The target was the PTS system sucrose-specific IIC component from Erwiniaceae, possibly a single domain of it.

Target sequence: MEHQRLATAVLAALGGADNLATLRYCASRVRIRLHDSAQLDRQLIEQQPSVRALLEVTVAPQLTELQLVMGPGQARPLYQALVELVGKK

Starting minibinder sequence: SERLYEEFQVHFARLGDDPAAAVRWLRRRGLRRKARLFRRLARRYGAGNYDEAFDRELAAILALNQ

Predicted structure:
Amino acid sequence: MEHQRLATAVLAALGGADNLATLRYCASRVRIRLHDSAQLDRQLIEQQPSVRALLEVTVAPQLTELQLVMGPGQARPLYQALVELVGKK
Amino acid sequence: SERLYEEFQVHFARLGDDPAAAVRWLRRRGLRRKARLFRRLARRYGAGNYDEAFDRELAAILALNQ
């Protein structure tokens, strides 16, 4: 499934499963918080054809959240694929 | 319309998913019909309930000619 290949590339660009502090989604966006933002490879994520934008949003003082803007209906499949990769069961 | 959808999502996210702020953003761009339709859409679903169906309807609103 194309979403699993996308999720693999995105996870690598985020610094791997150990670097993810939170993973959620809403509407059209996958929402991610990292332990170490220095491990983020922005260009790798922005080069993915299915990712329309990568945002850094200040959600609280000293807390920045990464948000991937997907096309309509595409945030949930990516989120689910990422959850599966992080879970490794 | 793909550019408008992307621009809207960027600003909606930065506005904290606040529908009133997003309506104002659309109005400032002269997109009064889209702003009116979006306001009705957001009221129907309610904050925190913006699911895949909401997103498809939003994309349709933003793709309107006019």

All structures and binding outcomes described here were computed, and none was measured experimentally.

## Mutant 1: E6V+G16Q

The binder's Glu6 lay in helix 1 and Gly16 in the following loop; neither had assignable contacts, because the starting design could not be docked reliably. With E6V+G16Q, predicted affinity rose sharply, and this mutant became the parent sequence. Val6 packed against target Arg52, while Gln16 hydrogen-bonded to the backbone of target Thr58. Either contact could have helped anchor the binder.

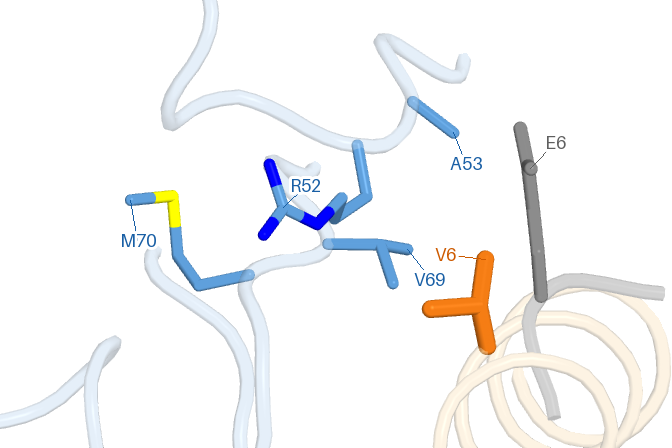
E6V beside target Arg52, Ala53, Val69 and Met70, with the old side chain gray, the new one orange and target residues blue. These views use one predicted model apiece and draw its polar contacts as dashes; the discussion ignores those that don't recur across predictions.

## Mutant 2: V6T

V6T replaced the valine resting against target Arg52. The substitution was predicted to be neutral and was not retained. Threonine kept the contact, suggesting that a small branched side chain sufficed, with or without a hydroxyl.

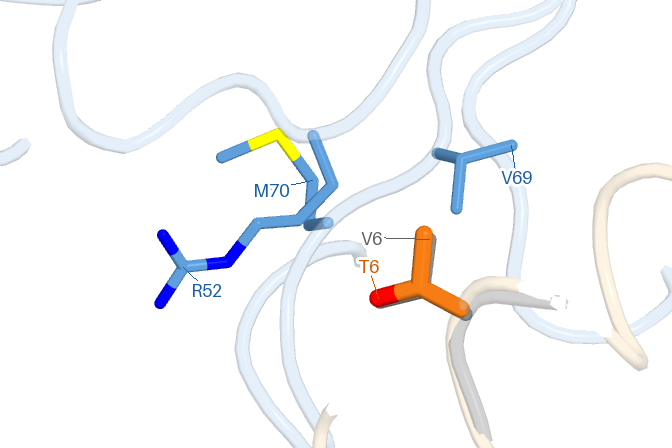
V6T with target Arg52, Val69 and Met70.

## Mutant 3: A13N+Q16G

In the parent sequence, Ala13 of helix 1 packed against target Arg29, and Gln16 bonded to the target's Thr58 backbone. A13N+Q16G ranked far lower and yielded no dependable binding mode. Asparagine may have crowded Arg29, and glycine lacked a side chain to reach Thr58, but these effects could not be separated.

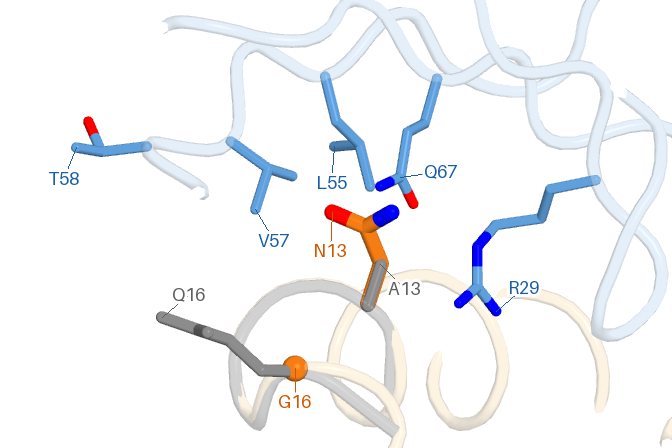
A13N+Q16G, overlaid on the parent's pose, near target Arg29, Leu55, Val57, Thr58 and Gln67.

## Mutant 4: A13N+D17E

A13N+D17E changed the alanine against target Arg29 together with loop residue Asp17, which formed salt bridges with target Arg29 and Arg31. The predicted effect was strongly negative, and the binder's placement became uncertain. Asn13 was common to this mutant and the last, making it a suspect, although the longer glutamate could also have misaligned the salt bridges.

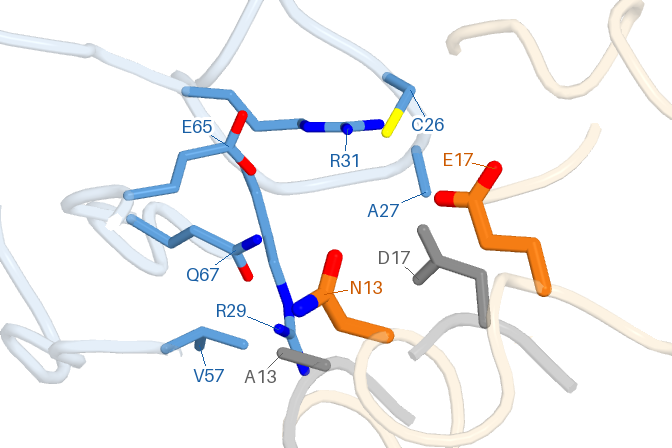
A13N+D17E, with target residues including Arg29, Arg31 and Glu65.

## Mutant 5: E2R

E2R reversed the charge of Glu2, which paired with target Arg52 and touched target Pro72. Predicted affinity fell steeply. Arg2 sat close to Arg52, probably turning attraction into repulsion. Binder Gln9 also lost its hydrogen bond to target Ser28, while binder Ala59 gained contact with Pro72.

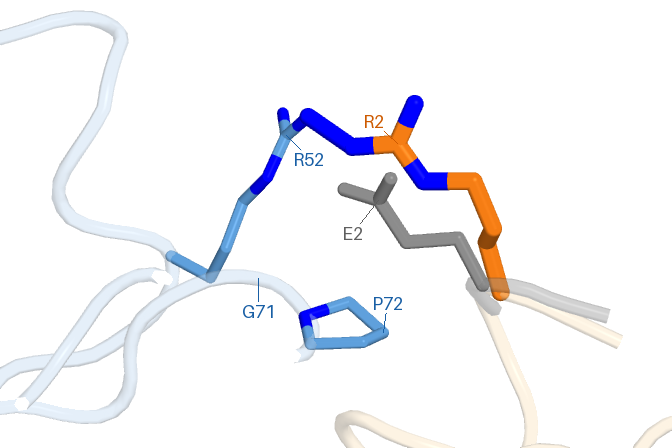
E2R with target Arg52, Gly71 and Pro72.

## Mutant 6: F12E

Phe12, in helix 1, only grazed target Ala27 and Arg29. F12E was predicted to be highly deleterious, leaving no well-defined complex. Such faint contacts hardly explained the loss; the ring may instead have supported the binder's own fold.

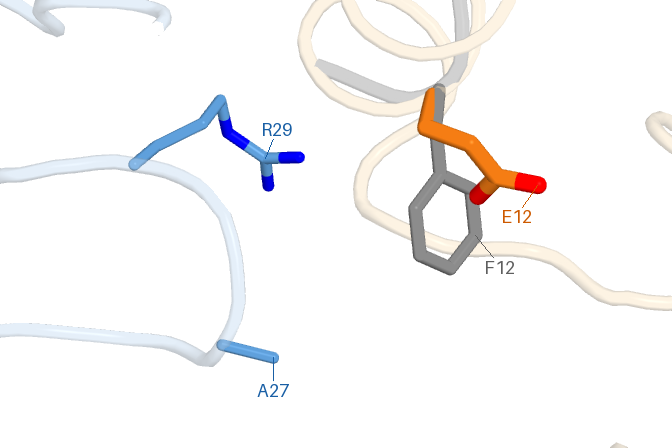
F12E with target Ala27 and Arg29.

## Mutant 7: Q9L+R56F

Gln9, in helix 1, hydrogen-bonded to target Ser28 and Arg29 and lay against target Val69, whereas Arg56 of helix 4 had no persistent partner on the target. Q9L+R56F ranked much lower. Leu9 packed against Ser28 and Val69, Phe56 against target Pro72 and Gly73, and binder Ala59 against Pro72. The added packing apparently could not replace the glutamine's hydrogen bonds, though Phe56 may itself have been harmful.

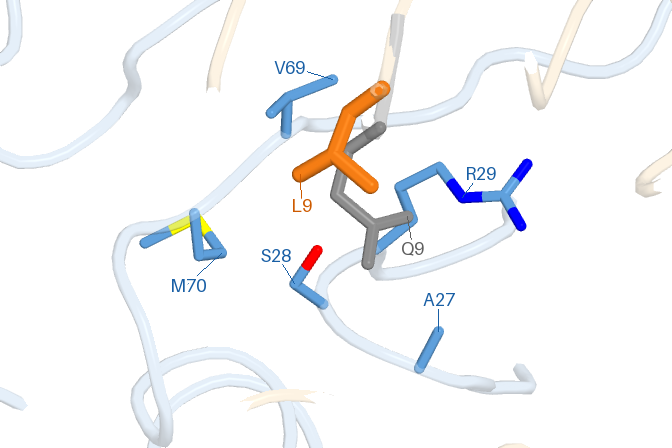
Q9L, with target residues including Ser28, Arg29 and Val69.

## Mutant 8: L15N

L15N altered a leucine at the end of helix 1 that made no lasting contact with the target. The predicted effect was positive, and the substitution joined E6V+G16Q in the parent sequence. Asn15 also stayed clear of the target, so contacts did not explain the gain. Asparagine often suits helix ends and may have steadied the adjoining loop.

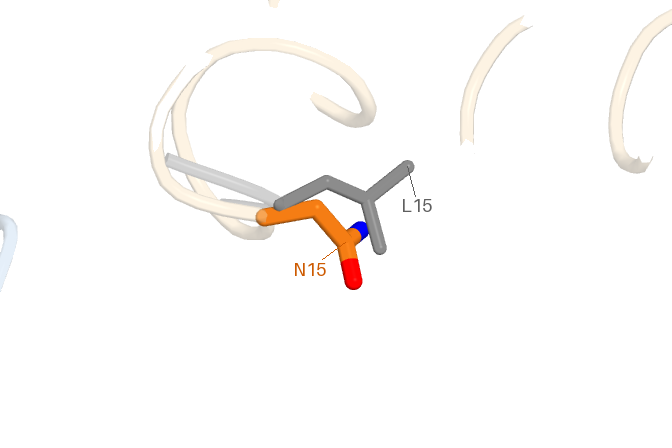
L15N, with no target residue near enough to be drawn.

## Mutant 9: L58A

L58A shortened a helix 4 residue that brushed target Ser28. A large fall in predicted affinity followed. Ala58 had no stable target contact, and the interface shifted: binder Tyr50 lost its backbone hydrogen bond to Ala27, Glu2 left Pro72 and Gln9 left Val69. Packing gained elsewhere did not compensate, suggesting that the leucine had helped hold the binder's helices in position.

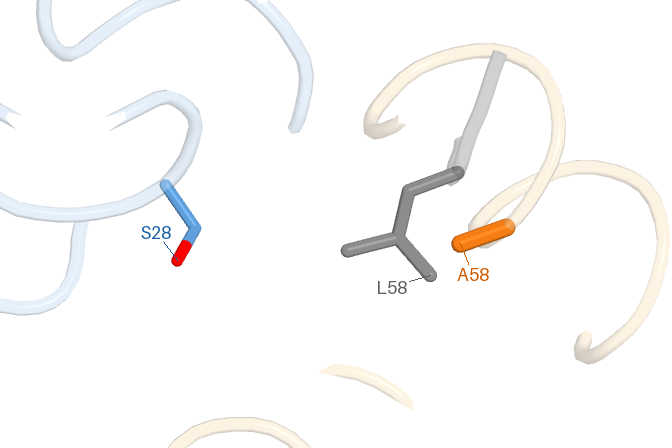
L58A with target Ser28.

## Mutant 10: Y5T+Q9E

Y5T+Q9E replaced Tyr5, whose ring lay over target Gly71 and Pro72, and Gln9, the hydrogen-bond partner of target Ser28 and Arg29. The mutant ranked far below the parent sequence and could not be positioned with confidence. Threonine was probably too small to cover the Gly71–Pro72 loop, and glutamate lacked the amide's hydrogen-bond donor; either could have been responsible.

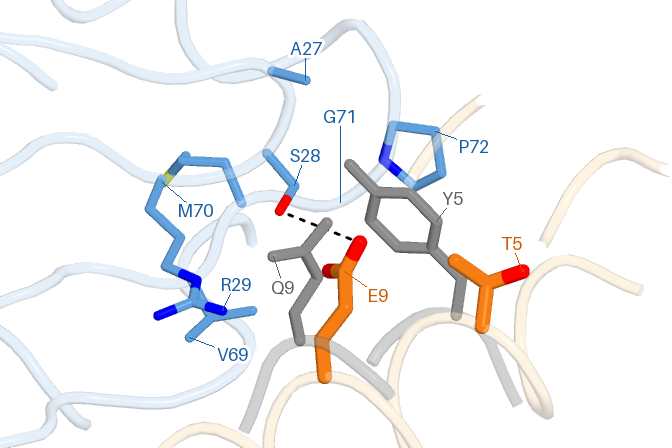
Y5T+Q9E, with target residues including Ser28, Arg29, Gly71 and Pro72.

## Mutant 11: E52I

The binder's Glu52, in helix 4, leaned against target Arg76. E52I left predicted affinity essentially unchanged and was not carried forward. Isoleucine packed against the same arginine, so this contact appeared not to depend on charge.

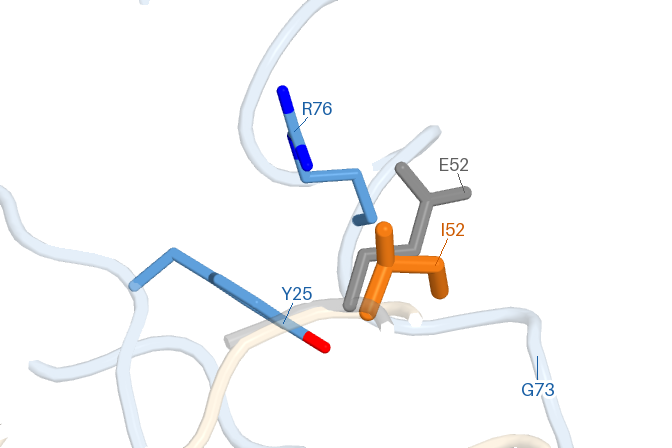
E52I with target Tyr25, Gly73 and Arg76.

## Mutant 12: Y50L

Loop residue Tyr50 packed against target Ala27 and shared a backbone-to-backbone hydrogen bond with it. Y50L was predicted to be deleterious. Leucine preserved both interactions, but binder Gln9 lost its bond to target Ser28, hinting that the aromatic ring had helped align neighboring contacts.

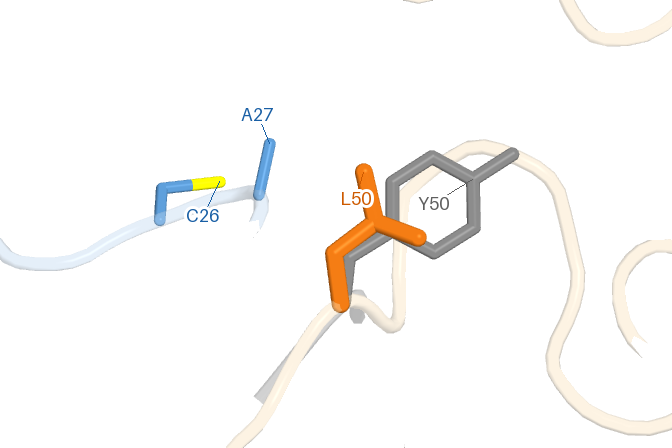
Y50L with target Cys26 and Ala27.

## Mutant 13: Y5F+V6P

Y5F+V6P changed adjacent helix 1 residues, Tyr5 against target Gly71 and Pro72, and Val6 against target Arg52. The predicted effect was severely negative, and no reliable arrangement emerged. Proline, which disrupts helical hydrogen bonding, was the likelier cause, although loss of the tyrosine hydroxyl was not tested alone.

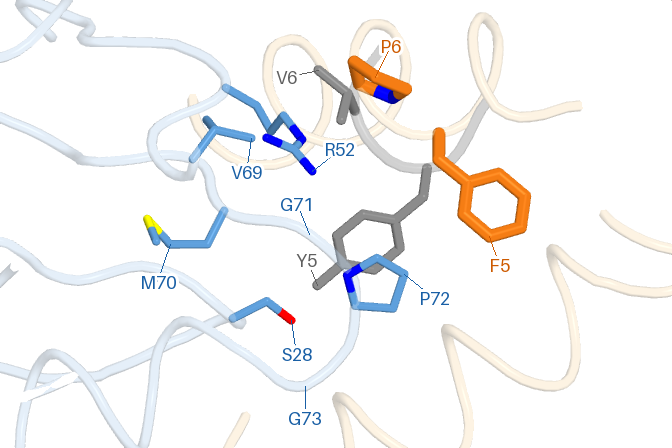
Y5F+V6P, overlaid on the parent's pose, with target residues including Arg52, Gly71 and Pro72.

## Mutant 14: F12W+Y50F

F12W+Y50F exchanged aromatic residues at Phe12, which skimmed target Ala27 and Arg29, and Tyr50, which packed against and bonded to Ala27. The mutant ranked about level with the parent sequence, which was kept. Trp12 packed against Ala27, and Phe50 retained the tyrosine's interactions. Set beside F12E and Y50L, this suggested that both positions preferred a ring, without requiring a particular one.

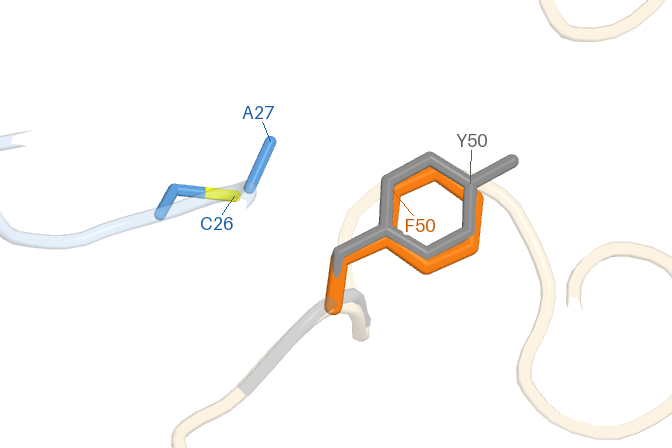
Y50F with target Cys26 and Ala27.

## Mutant 15: D55L

Asp55, in helix 4, lay against target Ser28 and hydrogen-bonded to both that residue and the backbone of target Gly73. With D55L, predicted affinity dropped markedly. Leucine packed against target Ala27 and Ser28 but could form neither bond. Binder Tyr5 also lost Gly71, Gln9 lost Val69 and Asp17 lost Arg31, as though the aspartate had fixed the binder's orientation.

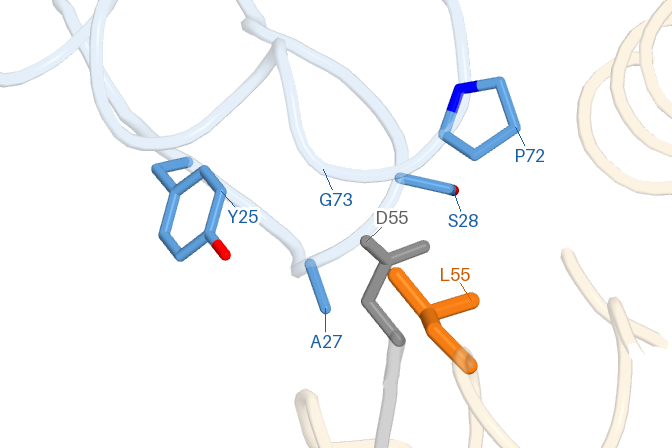
D55L, with target residues including Ala27, Ser28 and Gly73.

## Mutant 16: D51F

D51F placed a ring at a loop position where Asp51 had only marginal contact with target Tyr25. This mutant ranked lower. Phe51 engaged Tyr25 no more closely, and although binder Val6 reached target Val69, Gln9 lost its bond to target Ser28, which may have accounted for the decline.

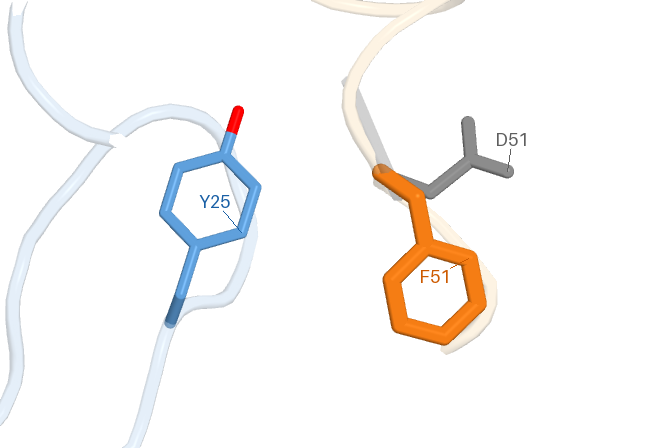
D51F with target Tyr25.

## Mutant 17: Q16G+D55E

Q16G+D55E replaced Gln16, bonded to the target's Thr58 backbone, and Asp55, bonded to target Ser28 and Gly73. The pair was predicted to be strongly deleterious. Gly16 made no sustained contact, and Glu55 merely packed against target Ala27, while binder Tyr50 left Ala27 and Glu52 left Arg76. Glutamate may have been too long for the aspartate's site, but removing Gln16 could also have contributed.

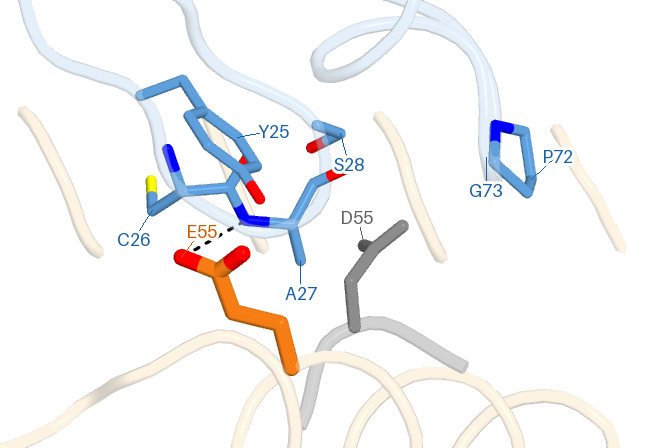
D55E, with target residues including Ala27, Ser28 and Gly73.

## What the predictions favored

The best design was mutant 8, carrying E6V+L15N+G16Q. It ranked far above the starting design and had a confidently predicted interface.

Final sequence: SERLYVEFQVHFARNQDDPAAAVRWLRRRGLRRKARLFRRLARRYGAGNYDEAFDRELAAILALNQ

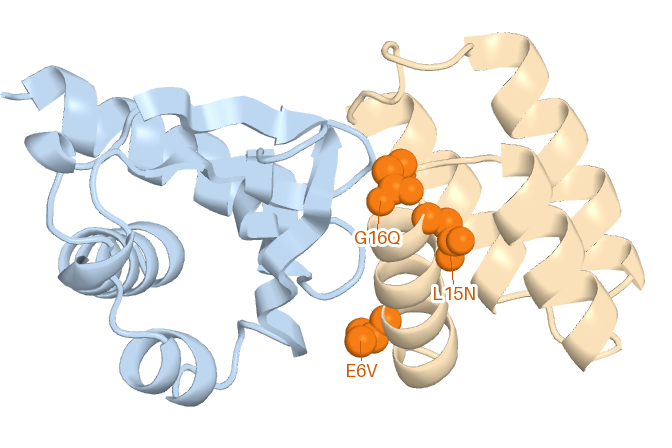
The final complex, with the target pale blue, the binder pale orange and side chains that differ from the start as orange spheres.

The predictions favored acidic binder residues facing the target's arginines, with Glu2 against Arg52 and Asp17 against Arg29 and Arg31. They also favored hydrogen bonds from Gln9 to Ser28 and Arg29, from Asp55 to Ser28 and Gly73, and from Gln16 to Thr58, although the evidence for positions 9, 16 and 17 came only from paired substitutions.

Packing was supplied by Tyr5 over the target's Gly71 and Pro72, Val10 against Leu55 and the small Ala13 against Arg29. Position 6 accepted valine or threonine, and position 52 glutamate or isoleucine. Aromatic residues were preferred at positions 12 and 50, the latter also bonding to Ala27 through its backbone, and asparagine was preferred to leucine at position 15.

The changes to avoid, according to the predictions, were a positive charge at position 2, hydrophobic replacements for the polar residues at 9, 51 and 55, and probably proline within helix 1. Stripping the hydrophobic bulk from Phe12 or Leu58 was also strongly disfavored, even though both scarcely reached the target.